# Nanobody mutations against a Rhodococcus DUF2510 domain-containing protein

The target was a DUF2510 domain-containing protein from Rhodococcus.

Target sequence: MAVPLLLGGAGTIWKVRHDPSSAAAEVERASEAREMEAVRLASQQQRQDAERASRAASVPAIEASIKTMADEHAGKGLIDGSIISVTCSPVSGGSTDDLTESTTVFECFAATQDNGDGTKSGYKYHETMNWTTGKATYGLGAP

Starting nanobody, numbered sequentially along the chain: QVQLQESGGGLVQPGGSLRLSCAASGTILKDFILGWYRQAPGKERELVASISGEHTFSYAESVEGRFTISRDNVKNTLYLQMNSLKPEDTAMYYCRDELGGSWGQGTQVTVSS

The predicted pose of the binder on its target:
Amino acid sequence: MAVPLLLGGAGTIWKVRHDPSSAAAEVERASEAREMEAVRLASQQQRQDAERASRAASVPAIEASIKTMADEHAGKGLIDGSIISVTCSPVSGGSTDDLTESTTVFECFAATQDNGDGTKSGYKYHETMNWTTGKATYGLGAP
Amino acid sequence: QVQLQESGGGLVQPGGSLRLSCAASGTILKDFILGWYRQAPGKERELVASISGEHTFSYAESVEGRFTISRDNVKNTLYLQMNSLKPEDTAMYYCRDELGGSWGQGTQVTVSS
């Protein structure tokens, strides 16, 4: 069991001894480590889901910032009409779910006219949101 | 004479996305009034989205906020990005040159649950 600090035993070999209670403790530690890893992975998944939800929930604020700009443009005569509504969508397939992207580019439709036939007309705006910094750039037209 | 060819249609689940393309030949799309139309079985062909000039866009209310029309003047191609697709979006989709009246052959979009 104990190995003398002084090496006096020529021909003594190290033996690994498996104490039954020590082996049971190793099995229990391994089981606890697996449980801890499972909890860690579940927590990671929950954080990722929360981030996707947070990005999607930012869309109304993005639309409001575009509406503010479009209202100013209309008041200055840079575009025609008054702003009825603003709707924004991610370009390239709805990338608010793709957490590998640090930015999302939105194209926005600022409606200025209800045509009376089930369609609306208006102007295109864009907004690029940087999810890491929380800062955005935006303007009239395509990005 | 404008030649229009649609592509990008297919089968997709509700909530999914597709991007339709309309390649044009024999013209430069920059100066044209262009649109995407759709026709569901038993229904009339309806305007989905159009672009006239550089900054003027129109959308059907049923697709506003989900569909985005755009064009690439370098590739001479019109696009329709379709997000949050619903079964009611199932239809044959056509691009059209509004000034000349030309239609493409169509591309089928099917959204099934």
């Amino acid at each position: 069991m104990a190995v003398p600090l002084l090496l006096g035993g020529a021909g003594t070999i190290w033996k690994v001894r498996h104490d039954p209670s020590s082996a049971a403790a190793e099995v229990e530690r391994a089981s606890e480590a697996r449980e801890m890893e499972a909890v860690r992975l579940a927590s990671q998944q929950q954080r990722q889901d929360a981030e996707r939800a947070s990005r999607a929930a930012s869309v109304p604020a993005i639309e409001a910032s575009i509406k503010t700009m479009a209202d100013e443009h209309a008041g200055k005569g840079l575009i025609d009409g008054s702003i009825i509504s603003v709707t924004c969508s991610p370009v390239s397939g709805g990338s608010t779910d793709d957490l590998t992207e640090s930015t999302t580019v939105f194209e926005c439709f600022a409606a200025t006219q209800d045509n009376g036939d089930g369609t609306k007309s208006g102007y295109k705006y864009h907004e690029t949101m940087n999810w890491t910094t929380g800062k955005a750039t935006y303007g009239l037209g395509a990005p | 004479q404008v030649q229009l060819q649609e592509s990008g249609g297919g089968l997709v689940q509700p909530g999914g996305s597709l991007r339709l393309s309309c390649a044009a030949s024999g013209t430069i799309l920059k100066d044209f009034i262009l649109g995407w139309y759709r026709q569901a079985p038993g229904k009339e062909r309806e305007l989905v989205a159009s672009i006239s000039g550089e900054h003027t866009f129109s959308y059907a209310e049923s697709v506003e906020g989900r569909f985005t029309i755009s064009r690439d003047n370098v590739k001479n191609t019109l696009y329709l990005q379709m997000n949050s697709l619903k079964p009611e979006d199932t239809a044959m989709y056509y691009c059209r040159d509004e000034l000349g009246g030309s239609w493409g052959q169509g591309t089928q979009v099917t959204v099934s649950s």

All structures and binding effects described here were inferred by computation, and none was observed experimentally.

## S58N+Y59F

Both mutations fell in the nanobody's CDR2. Ser58 had hydrogen-bonded to target Ser121, while Tyr59 had rested against target Phe109 and formed a backbone hydrogen bond with target Lys120. Predicted binding was reduced relative to the starting design, which remained the incumbent. The variant could not be placed reliably on the target, and the effects of adding an amide and removing a hydroxyl could not be separated.

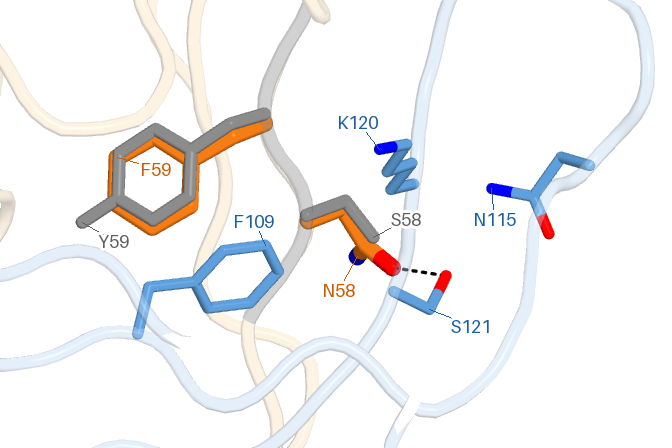
S58N+Y59F near target Phe109, Lys120 and Ser121, with old side chains in gray, new ones in orange and target residues in blue. Each close-up shows one of several predicted models, with close polar atoms joined by dashes; the description keeps to bonds found in a majority of the models.

## Y59E

Glutamate replaced Tyr59, whose ring had lain against target Phe109. The mutation was computed to be strongly unfavorable, and no dependable binding geometry emerged. A charged carboxylate was probably a poor substitute for an aromatic ring beside this hydrophobic target residue.

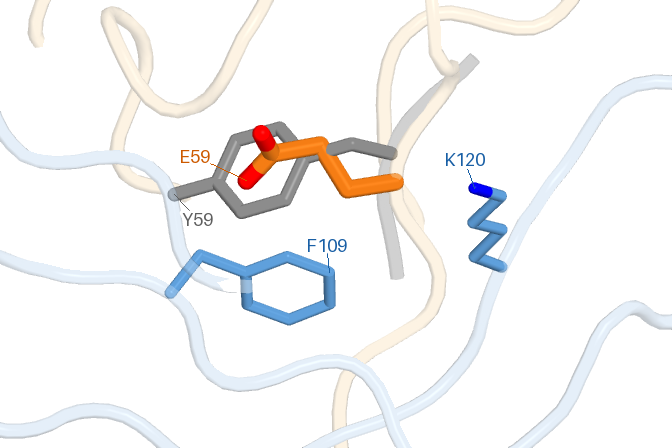
Y59E with target Phe109 and Lys120.

## S58P

Proline took the place of Ser58, the hydrogen-bond partner of target Ser121. This variant was far inferior by the score, and its position on the target was uncertain. Proline lacks a backbone NH and restricts the chain's shape, so it may have distorted the stretch where nanobody residues 57 and 59 paired with the target backbone.

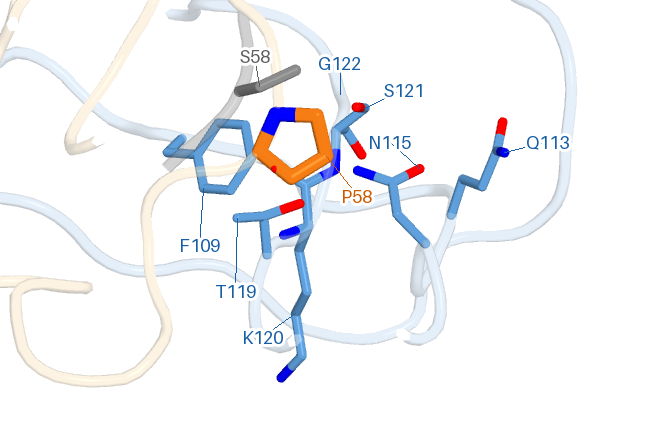
S58P laid onto the earlier design's pose, near target Thr119, Lys120, Ser121 and Gly122.

## S58T

Threonine added a methyl group to Ser58, which had bonded to target Ser121. Predicted binding was improved, and the variant became the incumbent. Thr58 kept the hydrogen bond and also touched target Thr119. Its β-branched side chain favors an extended backbone, which plausibly suited pairing with a target strand.

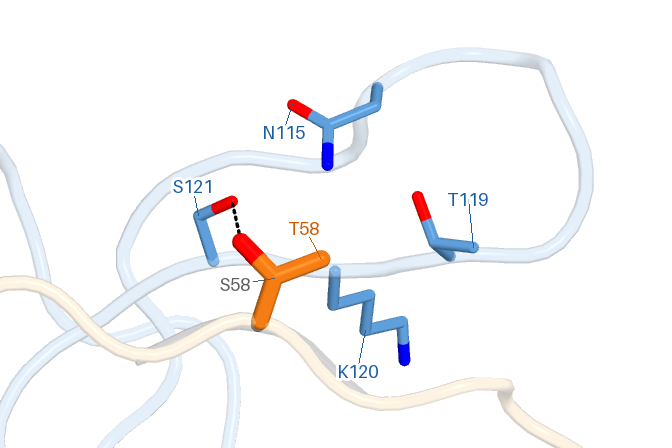
S58T beside target Thr119 and Ser121.

## Y59G

Glycine removed the side chain of Tyr59, the residue that met target Phe109 and bonded to the backbone of target Lys120. The change was predicted to be severely damaging, with no credible bound arrangement. Glycine could in principle still make the backbone bond, so the lost ring and added flexibility were the likelier causes.

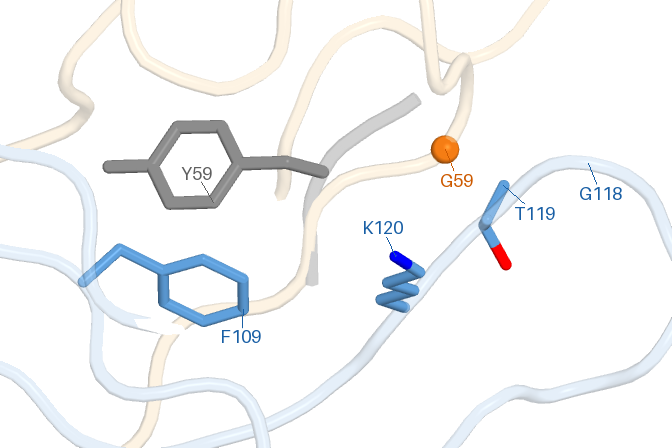
Y59G superimposed on the earlier design's pose, with target Phe109 and Lys120.

## F57W

In CDR2, Phe57 had contacted target Phe109 and Lys124 and shared a backbone hydrogen bond with target Gly122. Enlarging it to tryptophan was computed to be unfavorable. Trp57 retained all three interactions, and the nanobody's Glu64 gained contact with target Thr87. The contacts did not explain the decline, although the extra bulk evidently brought no benefit.

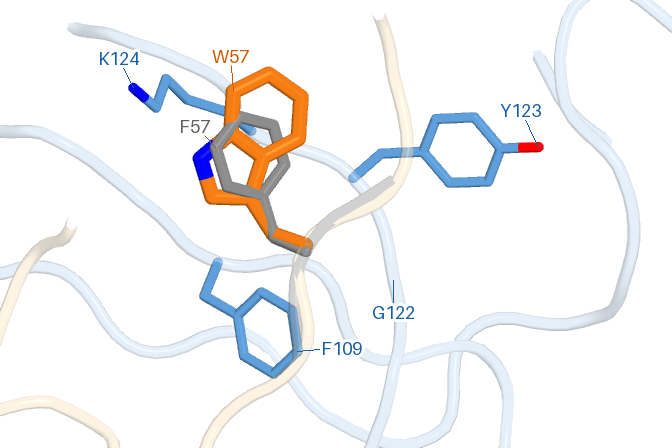
F57W among target Phe109, Gly122 and Lys124.

## Y59F

This time only the hydroxyl was removed from Tyr59, the neighbor of target Phe109 and Lys120. The variant was inferior to the incumbent by the score. Phe59 preserved both the ring contact and the backbone bond. In the nanobody framework, Glu61 picked up target Thr119 and Gln81 picked up target Ser92, while Thr68 lost target Val91.

A ring appeared sufficient to hold the binding geometry, but no specific contact accounted for the preference for tyrosine.

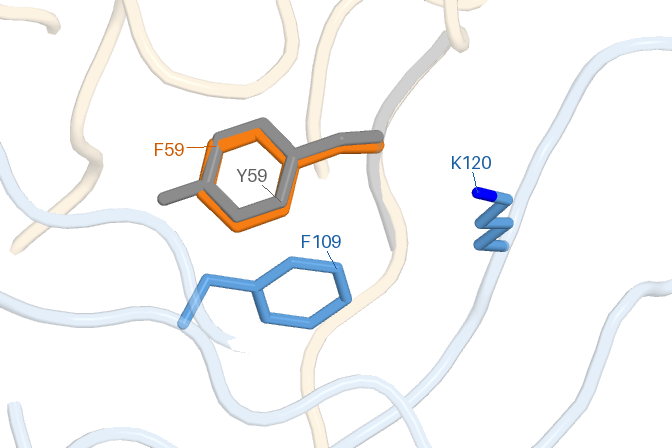
Y59F next to target Phe109 and Lys120.

## G101E

Gly101, in CDR3, had made no persistent contact with the target. Its replacement by glutamate was predicted to be advantageous, and the variant took over as the incumbent, carrying S58T with it. Glu101 made no persistent contact either. An effect on loop conformation or overall charge was possible, but the interface offered no explanation.

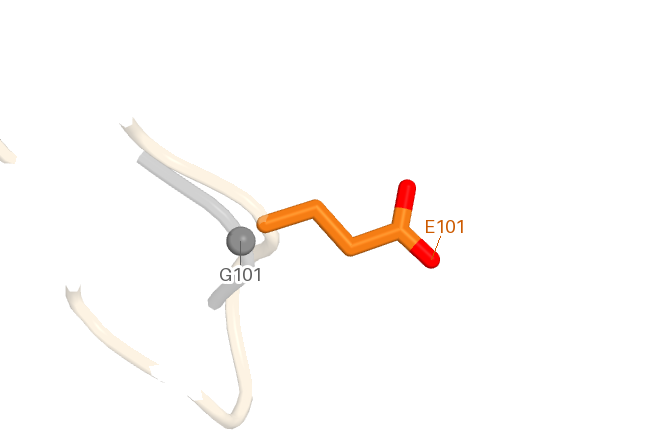
G101E, with no target residue close enough to be drawn.

## S52R+T58K

Two positive charges entered CDR2, replacing Ser52, which had no stable target partner, and Thr58, which had bonded to target Ser121. Predicted binding was reduced. Arg52 found no partner, and Lys58 lay against target Thr119 without the hydrogen bond, while the nanobody's Phe57 gained contact with target Phe109. Losing the compact, branched threonine may have mattered, though neither mutation was tested alone.

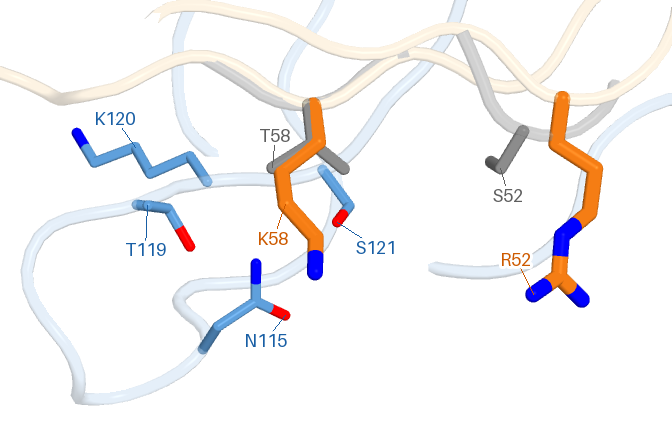
S52R+T58K with target Thr119, Lys120 and Ser121.

## F57M+T58S

Methionine replaced Phe57, which had engaged target Gly122 and Lys124, and Thr58, bonded to target Ser121, reverted to serine. The pair was computed to be unfavorable. Met57 kept the old interactions and reached target Phe109, and Ser58 still bonded to target Ser121. The nanobody's His55 even gained a backbone bond with target Lys124 and contacts with target Leu140 and Gly141.

Additional contacts therefore did not guarantee a better prediction. Undoing S58T was a plausible cost, but the share due to methionine was unknown.

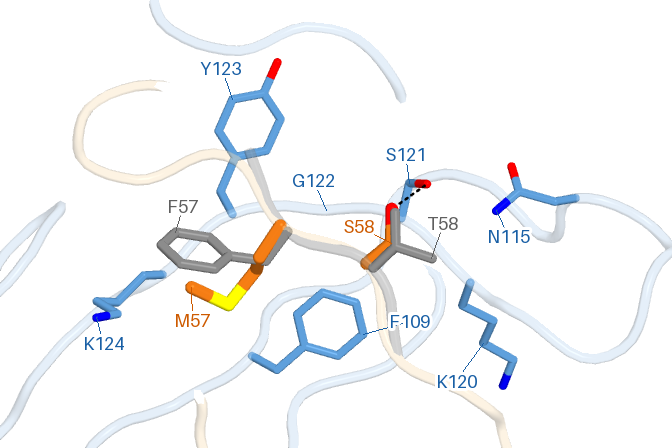
F57M+T58S near target Phe109, Ser121, Gly122 and Lys124.

## T58I

Isoleucine kept the β-branch of Thr58 but removed the hydroxyl available to target Ser121. Predicted binding was essentially unchanged, and the incumbent was retained. Ile58 leaned on target Thr119 without the hydrogen bond, and the nanobody's Thr56 gained contact with target Tyr123. This suggested that branching and nonpolar contact could make up for the missing bond.

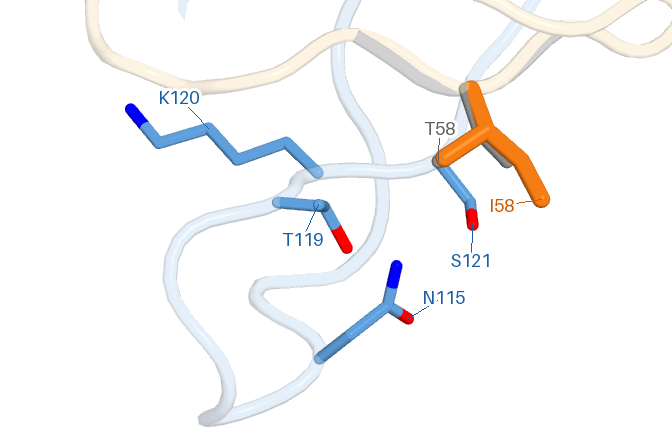
T58I beside target Thr119 and Ser121.

## F57T+T58G

Both side chains shrank: Phe57 had touched target Lys124 and paired with target Gly122, and Thr58 had bonded to target Ser121. The combination was predicted to be highly damaging, and the model settled on no trustworthy complex. Glycine may have loosened the pairing strand, although this variant could not distinguish that from the loss of the phenyl ring.

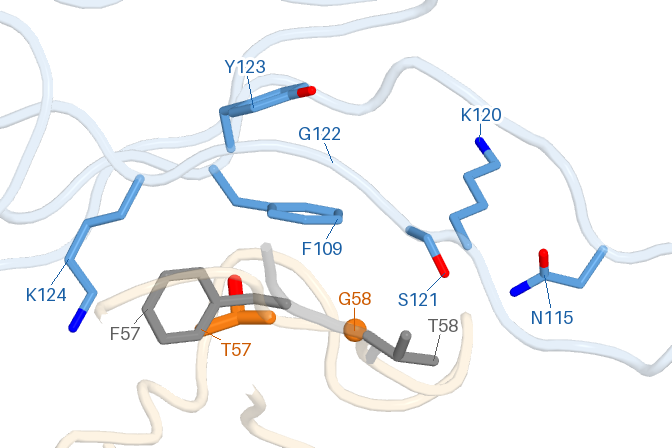
F57T+T58G laid onto the earlier design's pose, near target Phe109, Ser121, Gly122 and Lys124.

## H55Y

His55 of CDR2, which had rested against target Tyr123, became tyrosine. By the score, the result was inferior. Tyr55 met the same target residue and gained no others. The larger ring may have fitted less well than the imidazole, but the contacts showed no clear cause.

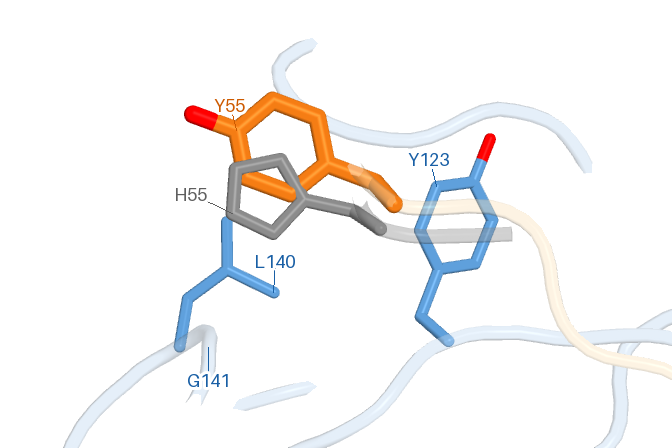
H55Y with target Tyr123, Leu140 and Gly141.

## T58N+Y59S

Asparagine and serine replaced Thr58 and Tyr59, which together had engaged target Ser121, Lys120 and Phe109. Predicted binding was sharply reduced, and the nanobody's placement became unreliable. The variant gave up both the branch at 58 and the ring at 59, either of which could have contributed.

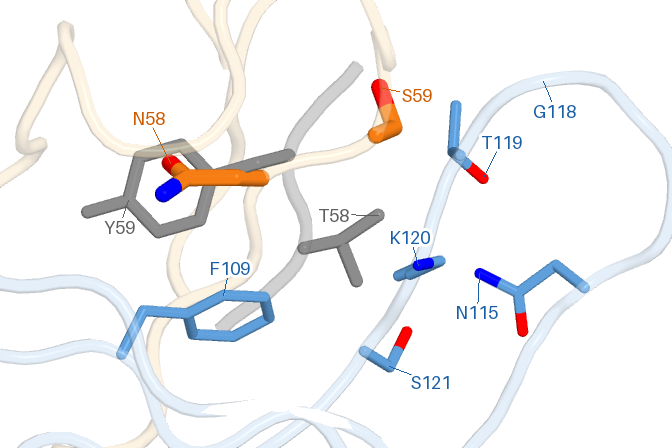
T58N+Y59S superimposed on the earlier design's pose, with target Phe109, Lys120 and Ser121.

## T56E+F57T

In CDR2, Thr56 had only grazed target Gly122 and Tyr123, while Phe57 had bonded to the backbone of target Gly122 and touched target Lys124. The double mutation was computed to be favorable and joined S58T and G101E in the new incumbent.

Glu56 settled against target Tyr123. Thr57 kept the old interactions and contacted target Phe109, and the nanobody's His55 gained a backbone bond with target Lys124 and contact with target Leu140. A branched residue at 57 may have supported strand pairing, but neither mutation could be credited alone. Position 57 clearly did not require a ring, which cast suspicion on Gly58 in F57T+T58G.

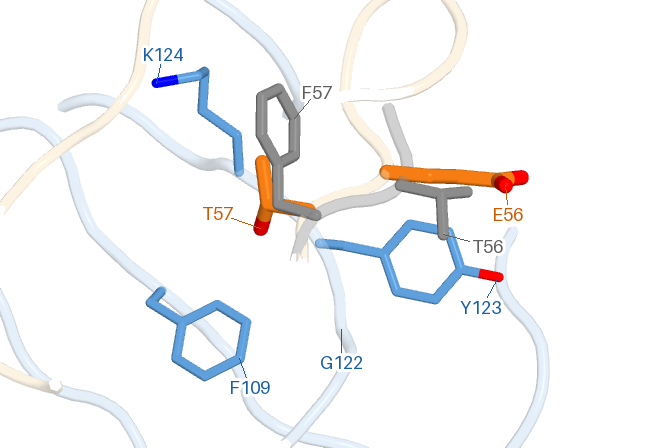
T56E+F57T among target Phe109, Gly122, Tyr123 and Lys124.

## H55G+E56L

Glycine replaced His55, which by then touched target Tyr123, Leu140 and Gly141 and bonded to the backbone of target Lys124. Leucine replaced Glu56, the other neighbor of target Tyr123. This variant was far inferior by the score.

Gly55 merely brushed target Gly122, while Leu56 contacted target Gly122 and Tyr123. The nanobody's Thr57 gained a further hydrogen bond to the target Gly122 backbone but lost target Phe109. Removing the histidine's interactions was the likeliest cause, though leucine's role was not isolated.

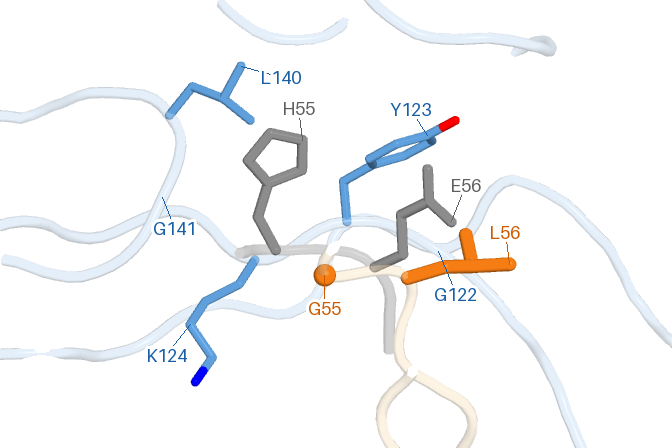
H55G+E56L near target Gly122, Tyr123, Lys124, Leu140 and Gly141.

## T58D

Aspartate replaced Thr58, the partner of target Ser121. The mutation was predicted to be very damaging, and no convincing docked structure resulted. Aspartate can accept hydrogen bonds, but its charge and weak strand preference probably suited this position poorly.

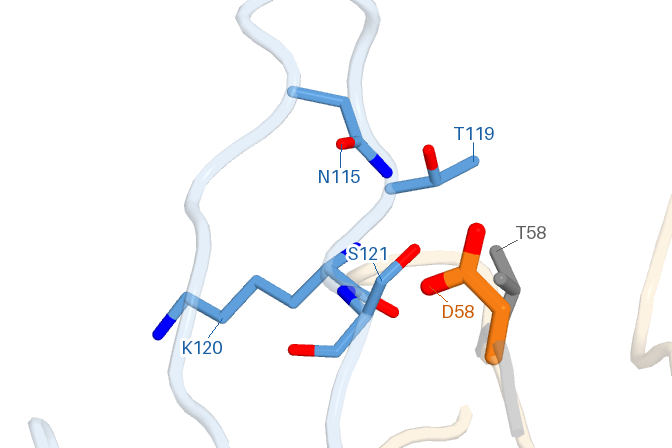
T58D laid onto the earlier design's pose, with target Thr119, Lys120 and Ser121.

## The final design and what the target favored

The best design carried T56E+F57T+S58T+G101E. It was far superior to the starting nanobody by the score, and its interface was modelled with confidence.

Final sequence: QVQLQESGGGLVQPGGSLRLSCAASGTILKDFILGWYRQAPGKERELVASISGEHETTYAESVEGRFTISRDNVKNTLYLQMNSLKPEDTAMYYCRDELGESWGQGTQVTVSS

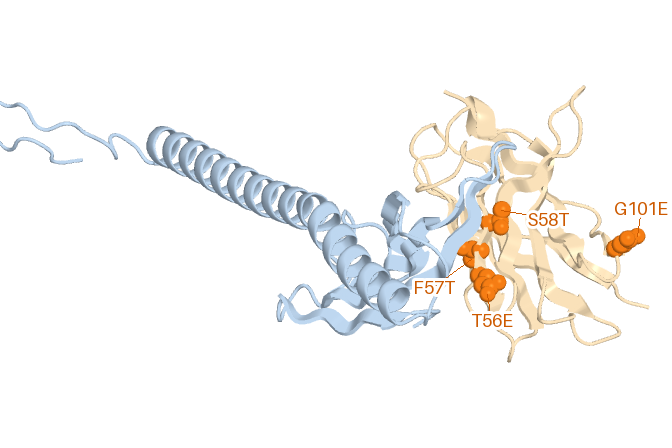
The whole final complex, with the target in pale blue, the nanobody in pale orange and side chains that differ from the start as orange spheres.

The predictions favored a CDR2 running along the target strand from Lys120 to Lys124, with nanobody residues 55, 57 and 59 making backbone bonds to target Lys124, Gly122 and Lys120, respectively. Histidine was preferred at 55, against target Tyr123, Leu140 and Gly141. Glu56 and Thr57 were favored as a pair. Position 58 did best with a β-branched residue, threonine or isoleucine, and position 59 with tyrosine against target Phe109. Glu101 helped for reasons the contacts did not reveal.

The framework supplied the rest of the modelled interface, though none of these positions was varied. Nanobody Glu64 formed a salt bridge with target Lys120 and a hydrogen bond with target Ser85. Glu61 bonded to the target Gly118 backbone but sat near the like charge of target Asp114. Gly65, Ile69 and Asn83 bonded to target Ser89, Lys124 and Pro90, respectively, while Thr68 and Gln81 met target Val91.

The predictions argued most strongly against proline or aspartate at 58, loss of the ring at 59, and combinations that put glycine at 55 or 58. Larger rings at 55 and 57 were also disfavored, as was phenylalanine at 59. Overall, they favored a strand-friendly CDR2 with His55 and Tyr59 preserved at its ends.